# Designing a minibinder against a Fusobacterium protein

The target was a dinitrogenase iron-molybdenum cofactor biosynthesis domain-containing protein from Fusobacterium.

Target sequence: MKKVVAFPTRDGVNIEKHFGHSDKFFICVIENGVVSAQGITEELEKAHGAAAKLLKEKDVNVVITGHIASTVFEAIKNNGAEIIFGAEGNIEDAIKAYIQGTIVCKGKEEYVHHYTDHSHGECCKAK

Starting minibinder: EEEVPPSPAAEEFLSLFGLSPESSLSEEEARRRLRRRLIFIDRDGRRYRFFYRDGRVRLRRRR

Co-folded model of the target and the binder:
Amino acid sequence: MKKVVAFPTRDGVNIEKHFGHSDKFFICVIENGVVSAQGITEELEKAHGAAAKLLKEKDVNVVITGHIASTVFEAIKNNGAEIIFGAEGNIEDAIKAYIQGTIVCKGKEEYVHHYTDHSHGECCKAK
Amino acid sequence: EEEVPPSPAAEEFLSLFGLSPESSLSEEEARRRLRRRLIFIDRDGRRYRFFYRDGRVRLRRRR
């Protein structure tokens, strides 16, 4: 059983609190409960939807994030990927929690946000 | 800095981007994909970058 898991990040170490504030992804491949590969990729964003398109192109199965805009959330769900939101902190710890099955997906109402019809990156208004 | 041979894990990470050390892609296409600043991270947390040289995708330690 192979899972490709992506974490939005800026520093390559911690999960970004708001998906839309990240400029790169930490990606790990988990096979039979073990990380078989991992690394960081950057995406120079030029258009809305670029993050979801990248995640689909890399066959990402699981996205683990903090807060997220509803439009981005829906795009990732439409890729067929599982989303765990309300996560925070160190990516290595989150990988361990995911493998152990102890990671907790928080409430959608608190972590998935509808900002505005013209919103394209104003994900940090709530906090 | 110092080049290292790619490990199976590094090759697996590369494959997410349609690349392999012995890639059949044109040099131009391989370089284009590597411009996205891919960073491989080994089991010890060491970071590595990929680069294209002499017809192959190669790996070097990122200080």
């Amino acid at each position: 059983m192979k899972k490709v898991v992506a974490f939005p990040t800026r520093d390559g170490v911690n999960i970004e609190k708001h998906f839309g504030h990240s400029d790169k992804f930490f990606i790990c491949v988990i096979e039979n409960g073990v990380v078989s590969a991992q690394g960081i990729t950057e995406e120079l964003e030029k258009a809305h939807g670029a993050a979801a398109k990248l995640l689909k192109e890399k066959d990402v199965n699981v996205v683990i994030t903090g807060h997220i805009a509803s439009t981005v959330f829906e795009a990732i769900k439409n890729n067929g990927a599982e989303i765990i939101f309300g996560a925070e902190g160190n990516i290595e710890d989150a990988i361990k929690a995911y493998i152990q099955g102890t990671i907790v997906c928080k409430g959608k109402e608190e972590y998935v946000h509808h900002y505005t019809d013209h919103s394209h990156g104003e994900c940090c208004k709530a906090k | 800095e110092e080049e290292v041979p790619p490990s199976p894990a590094a090759e697996e990470f590369l494959s997410l981007f349609g690349l392999s050390p012995e890639s059949s892609l044109s040099e131009e296409e391989a370089r284009r994909r590597l411009r996205r600043r891919l960073i491989f991270i080994d089991r010890d947390g060491r970071r590595y970058r990929f680069f294209y040289r002499d017809g192959r995708v190669r790996l070097r330690r990122r200080r």

All structures and changes in binding described here came from computation, not experiment.

## The first helix and the pairing strand

L16M/R37E/I39K was predicted to weaken binding greatly relative to the starting design. Binder L16 had rested against target V29, binder R37 had grazed target I40 and E42, and binder I39 had paired backbone to backbone with target I40. The variant could not be placed reliably. Putting glutamate near target E42 may have caused repulsion, but the swaps were not separated.

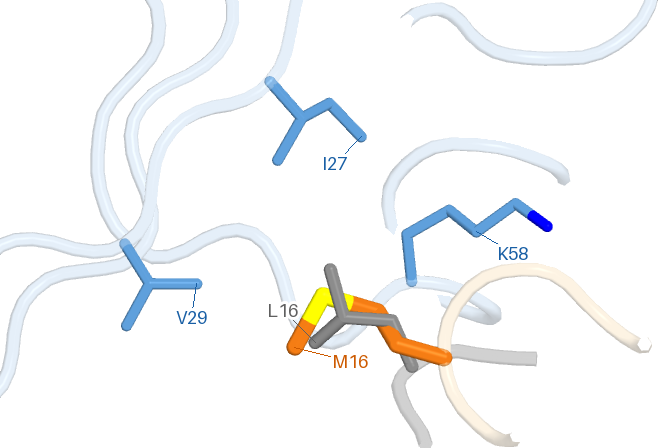
L16M, with the old side chain in gray, the new one in orange, and target I27, V29 and K58 in blue. Only one of the repeated predictions is pictured each time, with dashes for its possible hydrogen bonds; some don't hold up in repeat predictions, and the text doesn't count them.

I39W/I41N/R43P came out far behind in the prediction. Binder I39 and I41 had hydrogen-bonded to the target's strand backbone, with I41 also lying against target F26, Q38, G39 and I40; binder R43 had no lasting contact. No dependable binding mode emerged, perhaps because polar asparagine was a poor cover for target F26 and I40.

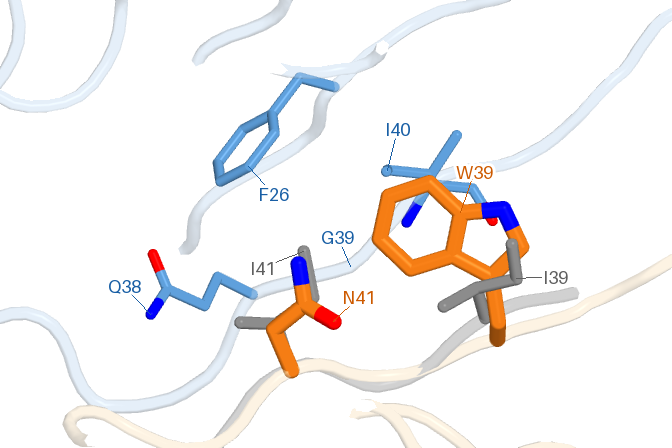
I39W/I41N overlaid on the earlier pose, with target F26, Q38, G39 and I40.

For E12Y/F17E, the predicted effect was strongly negative. Binder E12 had formed a salt bridge with target K2 and a hydrogen bond with target S36, while binder F17 had leaned on target T41 and K58. The new complex was too uncertain to interpret. Either a bulky ring replacing glutamate or a charge replacing phenylalanine could have unseated the helix.

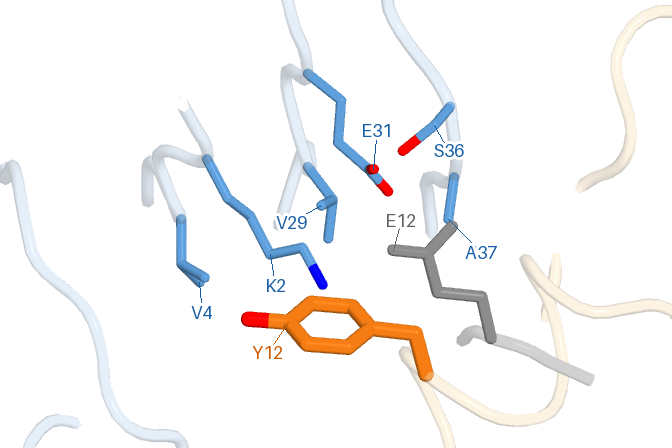
E12Y beside target K2, V29, E31, S36 and A37.

L38I/R49E was predicted to strengthen binding and became the current lead. Binder residue 38 only brushed target I40 and T41 before and after, and binder residue 49 made no steady contact. Elsewhere, binder F13 gained contact with target I27 and binder R36 with target L44 and L54, while binder E12 lost touch with target V29. Isoleucine's preference for strands may have adjusted the fit, though neither swap was tested alone.

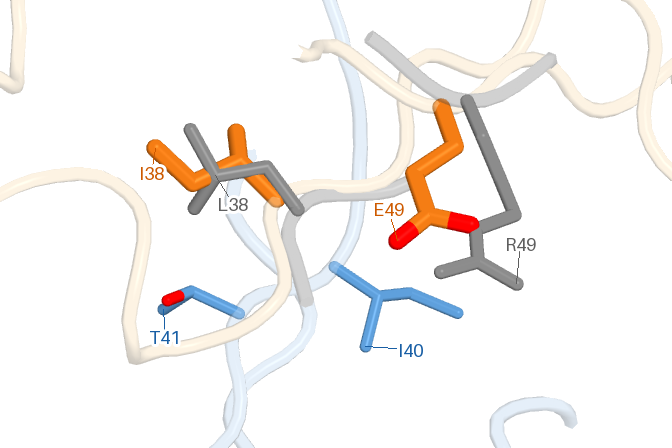
L38I/R49E, shown with target I40 and T41.

With E12Q/F17Y, the modelled interaction got weaker. Binder Q12 kept the hydrogen bond to target S36 and removed a like-charge pairing with target E31, and binder Y17 hydrogen-bonded to target E42. However, binder F13, L16 and R36 lost contact with target I27, V4 and L44, respectively. The polar gains may not have repaid the lost packing.

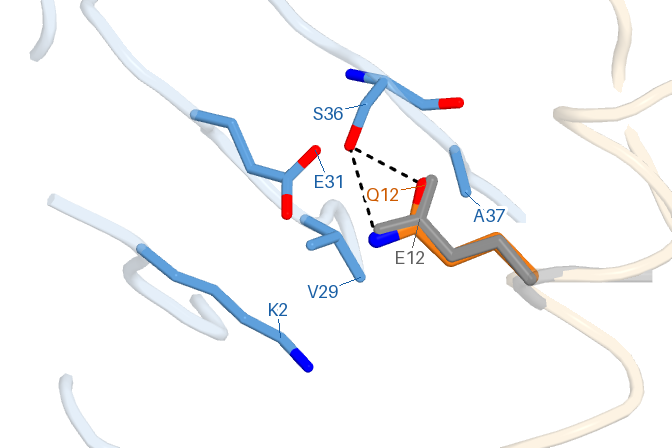
E12Q among target K2, V29, E31, S36 and A37.

## The pairing strand and its approach loop

R36N/R37H/I39N was predicted to diminish binding sharply. Binder R36 had lain against target L44 and L54, and binder R37 had held target E42 through a salt bridge and backbone pairing. The variant found no convincing position. Its shorter loop side chains probably lacked arginine's reach and charge, and asparagine at binder position 39 may have destabilized the strand.

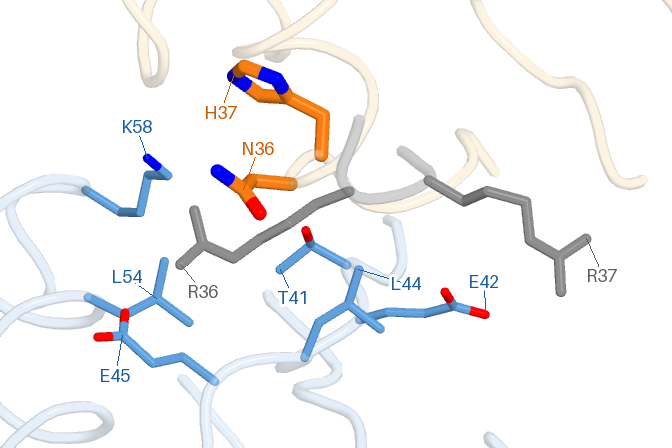
R36N/R37H overlaid on the earlier pose, with target E42, L44, E45 and L54.

I39Y/D42H also fell far behind in the prediction. Binder I39 had bonded to target I40 through its backbone, and binder D42 had only skimmed target Q38. The variant's placement was unreliable, and the old contacts did not explain so large a loss, since tyrosine can make the same backbone bond.

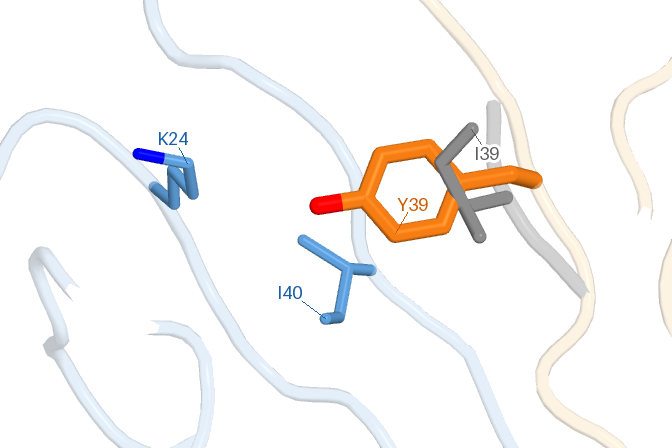
I39Y overlaid on the earlier pose, with target K24 and I40.

## The first helix and the surrounding scaffold

A30G/R62L was predicted to boost binding, and both swaps joined L38I/R49E in the current lead. Neither binder position, in the second helix and the tail, engaged the target before or after. Binder R36 lost its contact with target L54, which did not explain the gain.

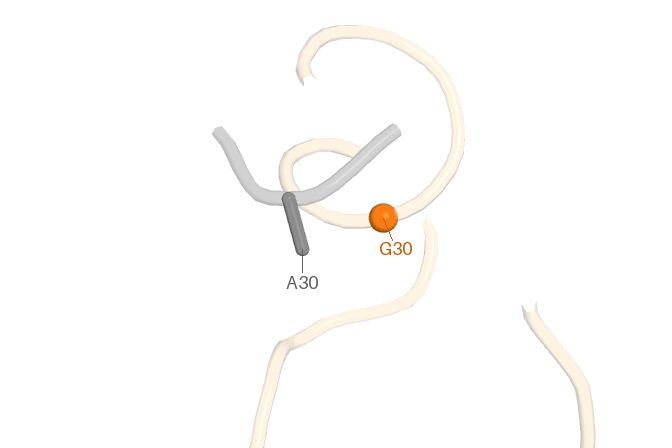
A30G, with no target residue near enough to be drawn.

The predicted effect of E12A/Y52W was negative. Binder E12 had hydrogen-bonded to target S36 and sat against target A37, whereas alanine scarcely reached A37. Binder residue 52 stayed off the interface, so the shortened side chain at position 12 was the likelier cause.

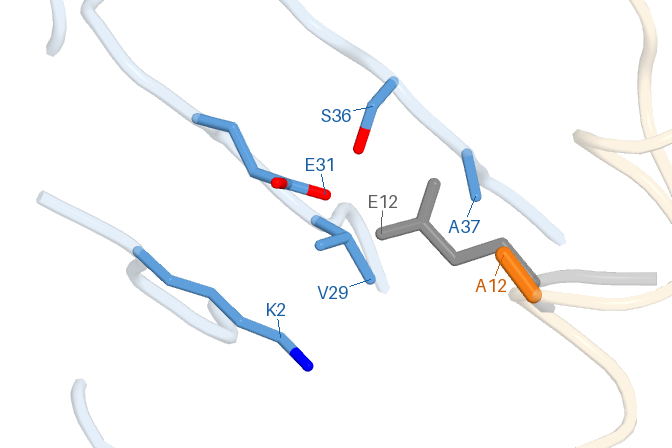
E12A beside target E31, S36 and A37.

P6F/E12A was likewise predicted to weaken binding. Binder residue 6 made no steady contact in either form, and the hydrogen bond to target S36 vanished again. Binder F13 picked up target A37, but binder I41 lost its packing against target Q38.

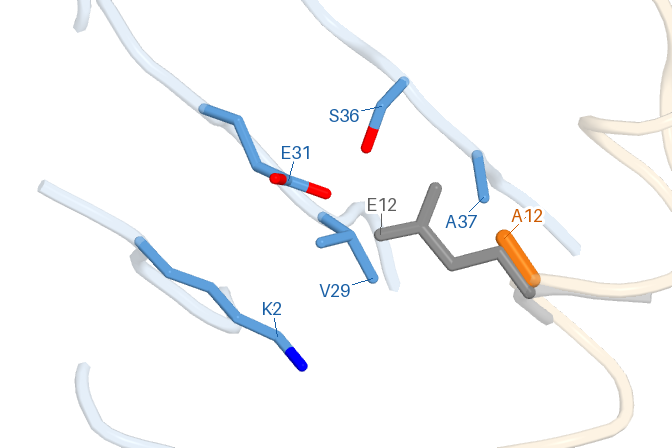
E12A with target K2, V29, E31, S36 and A37.

E12A/E27P came out behind in the prediction too. Binder residue 27 did not engage the target, and alanine again left only a faint touch on target A37. The recurring loss with different partners suggested that E12A was responsible.

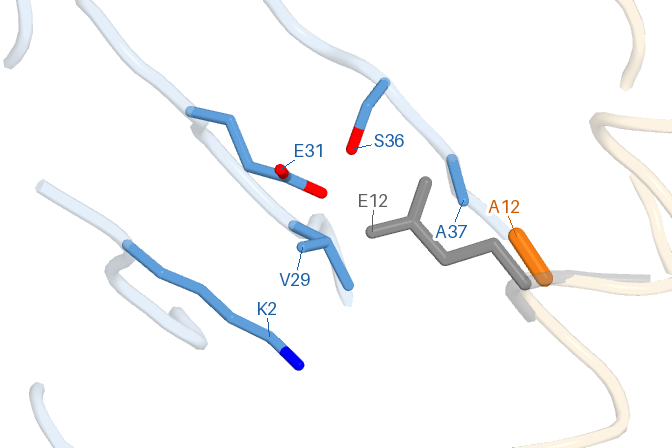
E12A near target V29, S36 and A37.

## The nonpolar patches of helix and strand

F13Y/L16F made the modelled interaction much weaker. Binder F13 had nestled against target I27, Q38 and G39, and binder L16 against target V29. No trustworthy arrangement was found for the variant. An added hydroxyl and a larger ring may have been too much for a closely fitting surface.

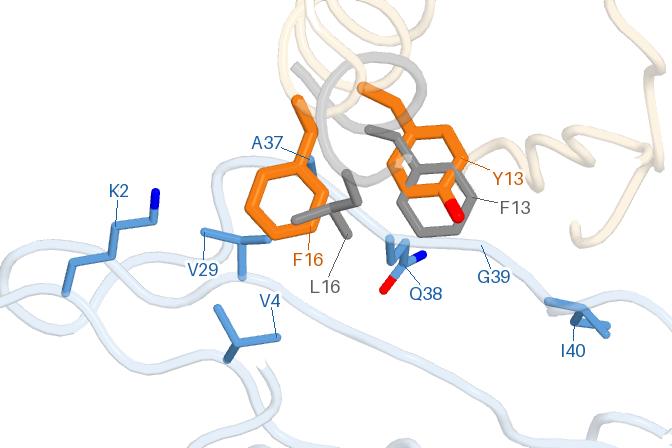
F13Y/L16F facing target V4, V29, A37, Q38, G39 and I40.

F13K/L16K/R37K was predicted to diminish binding greatly. The binder adopted a different pose, in which its K13 and K16 formed salt bridges with target E31 and D59, respectively, although K16 also approached the like-charged target K2. Binder residue 37 left target E42 and merely grazed target G39. The new charge pairs apparently could not replace the original nonpolar fit.

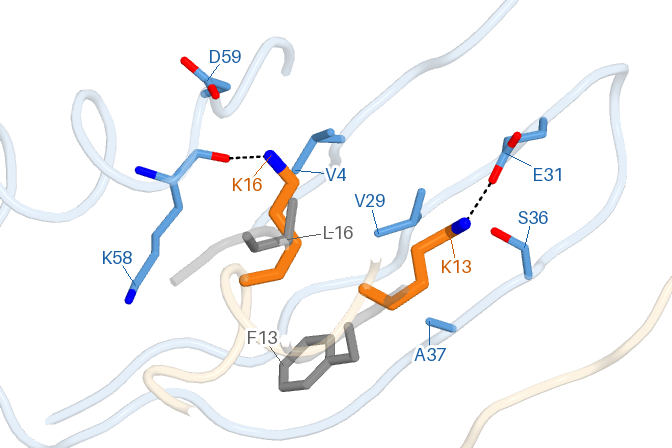
F13K/L16K with target V4, V29, E31, K58 and D59.

For P6F/E12A/Y52W, the predicted effect was negative. Binder F6 and W52 found no lasting target partner, and binder A12 could not hydrogen-bond to target S36. Even together, the aromatic additions did not offset the apparent cost of losing glutamate.

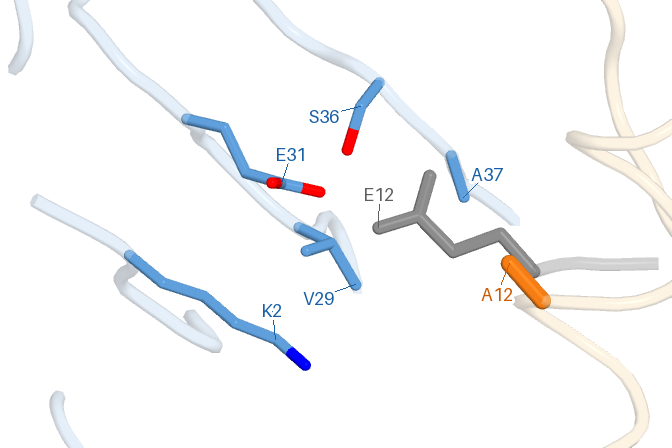
E12A alongside target K2, E31, S36 and A37.

R36N/I41Y came out far behind in the prediction. Binder Y41 kept isoleucine's partners, including the backbone bond to target Q38. Binder N36 still touched target E42 but lost arginine's hydrogen bond to that backbone and its contact with target L44; binder R37 also lost E42. This pointed toward the loop, though a poorer fit of tyrosine remained possible.

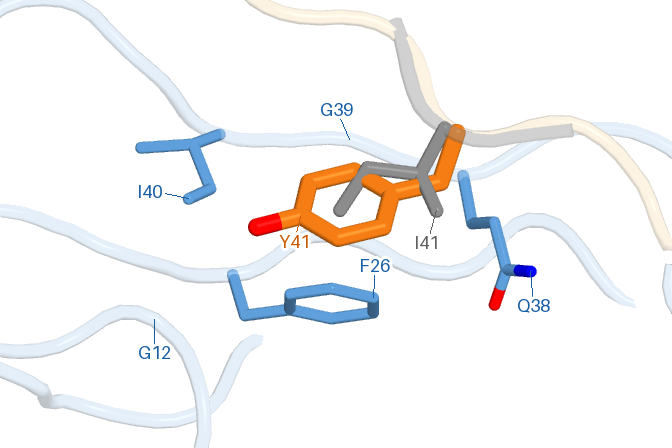
I41Y against target G12, F26, Q38, G39 and I40.

E12Y/I39T/I41Q was predicted to weaken binding severely. It replaced the binder glutamate that bonded to target S36 and both isoleucines lying against target I40, and the resulting pose was uncertain. More polar strand residues plausibly suited target F26 and I40 less well, but the helix swap may also have contributed.

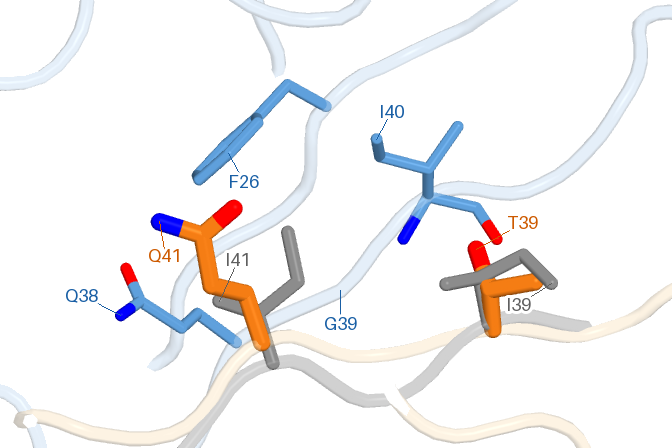
I39T/I41Q overlaid on the earlier pose, with target F26, Q38, G39 and I40.

## The helices and the second strand

With E27P/L34F/Y52W, the modelled interaction got stronger, and this design became the current lead. None of these binder positions contacted the target steadily before or after. Binder F13 gained target I40, binder R36 traded packing against target L44 for E43 and moved away from the like-charged target K58, and binder R37 lost target E42. Any benefit was probably indirect. E27P and Y52W had earlier lost only alongside E12A, which further implicated that swap.

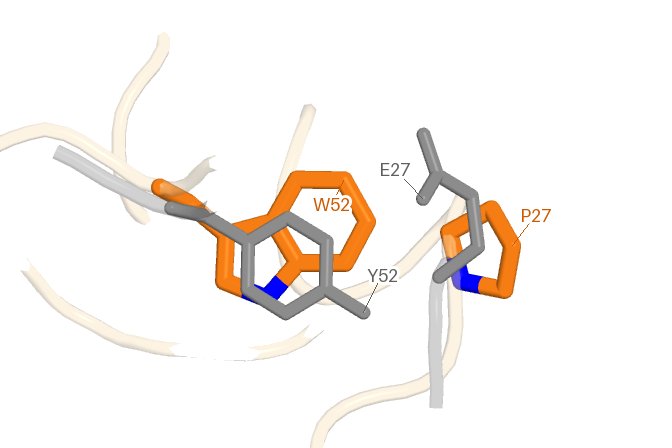
E27P/Y52W, with no target residue within drawing distance.

E12A/L16D/R47K had a strongly negative predicted effect. In the current lead, binder E12 bonded to target S36, binder L16 covered target V29, and binder R47 hydrogen-bonded to the backbone of target G12. The variant had no reliable placement. Charged aspartate facing valine was a plausible liability on top of E12A.

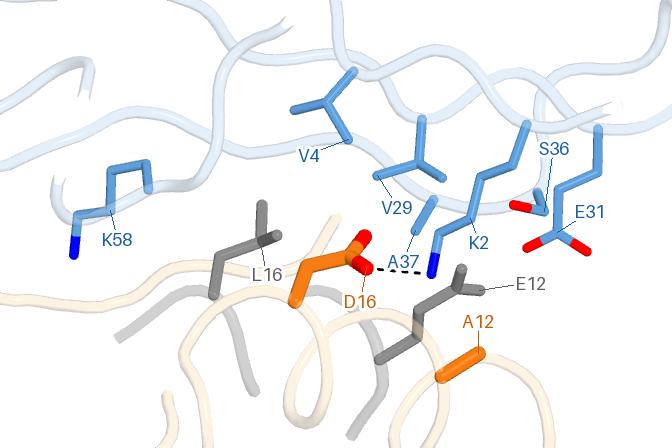
E12A/L16D near target V4, V29, S36, A37 and K58.

## The whole interface

The best design carried E27P/A30G/L34F/L38I/R49E/Y52W/R62L. It came out far ahead of the start in the prediction, with a confidently modelled interface.

Final minibinder: EEEVPPSPAAEEFLSLFGLSPESSLSPEEGRRRFRRRIIFIDRDGRRYEFFWRDGRVRLRRLR

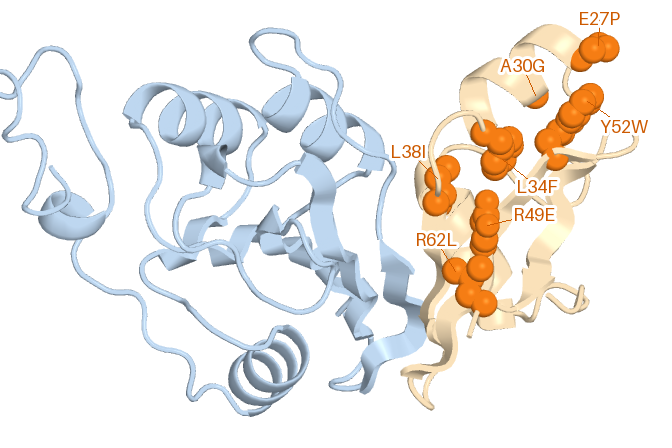
The final complex, with the target in pale blue, the binder in pale orange, and side chains that differ from the start as orange spheres.

The predictions favored a binder strand whose I39 and I41 paired with the backbone of target I40 and Q38, with nonpolar I41 also covering target F26. On the binder's first helix, they favored phenylalanine at 13 against target I27 and Q38 to I40, leucine at 16 against target V29, and phenylalanine at 17 against target T41 and K58. Glutamate was preferred at binder position 12, where it reached target S36 despite the nearby target E31. In the binder loop, long, positive R35 and R36 formed salt bridges with target E45 in the final model.

Designs that put charges or extra bulk on the nonpolar contacts, made the pairing strand more polar, or shortened binder E12 or R36 all fared worse, although every swap was tested in combination. The predicted gains came from keeping those contacts and varying positions that had touched the target lightly or not at all.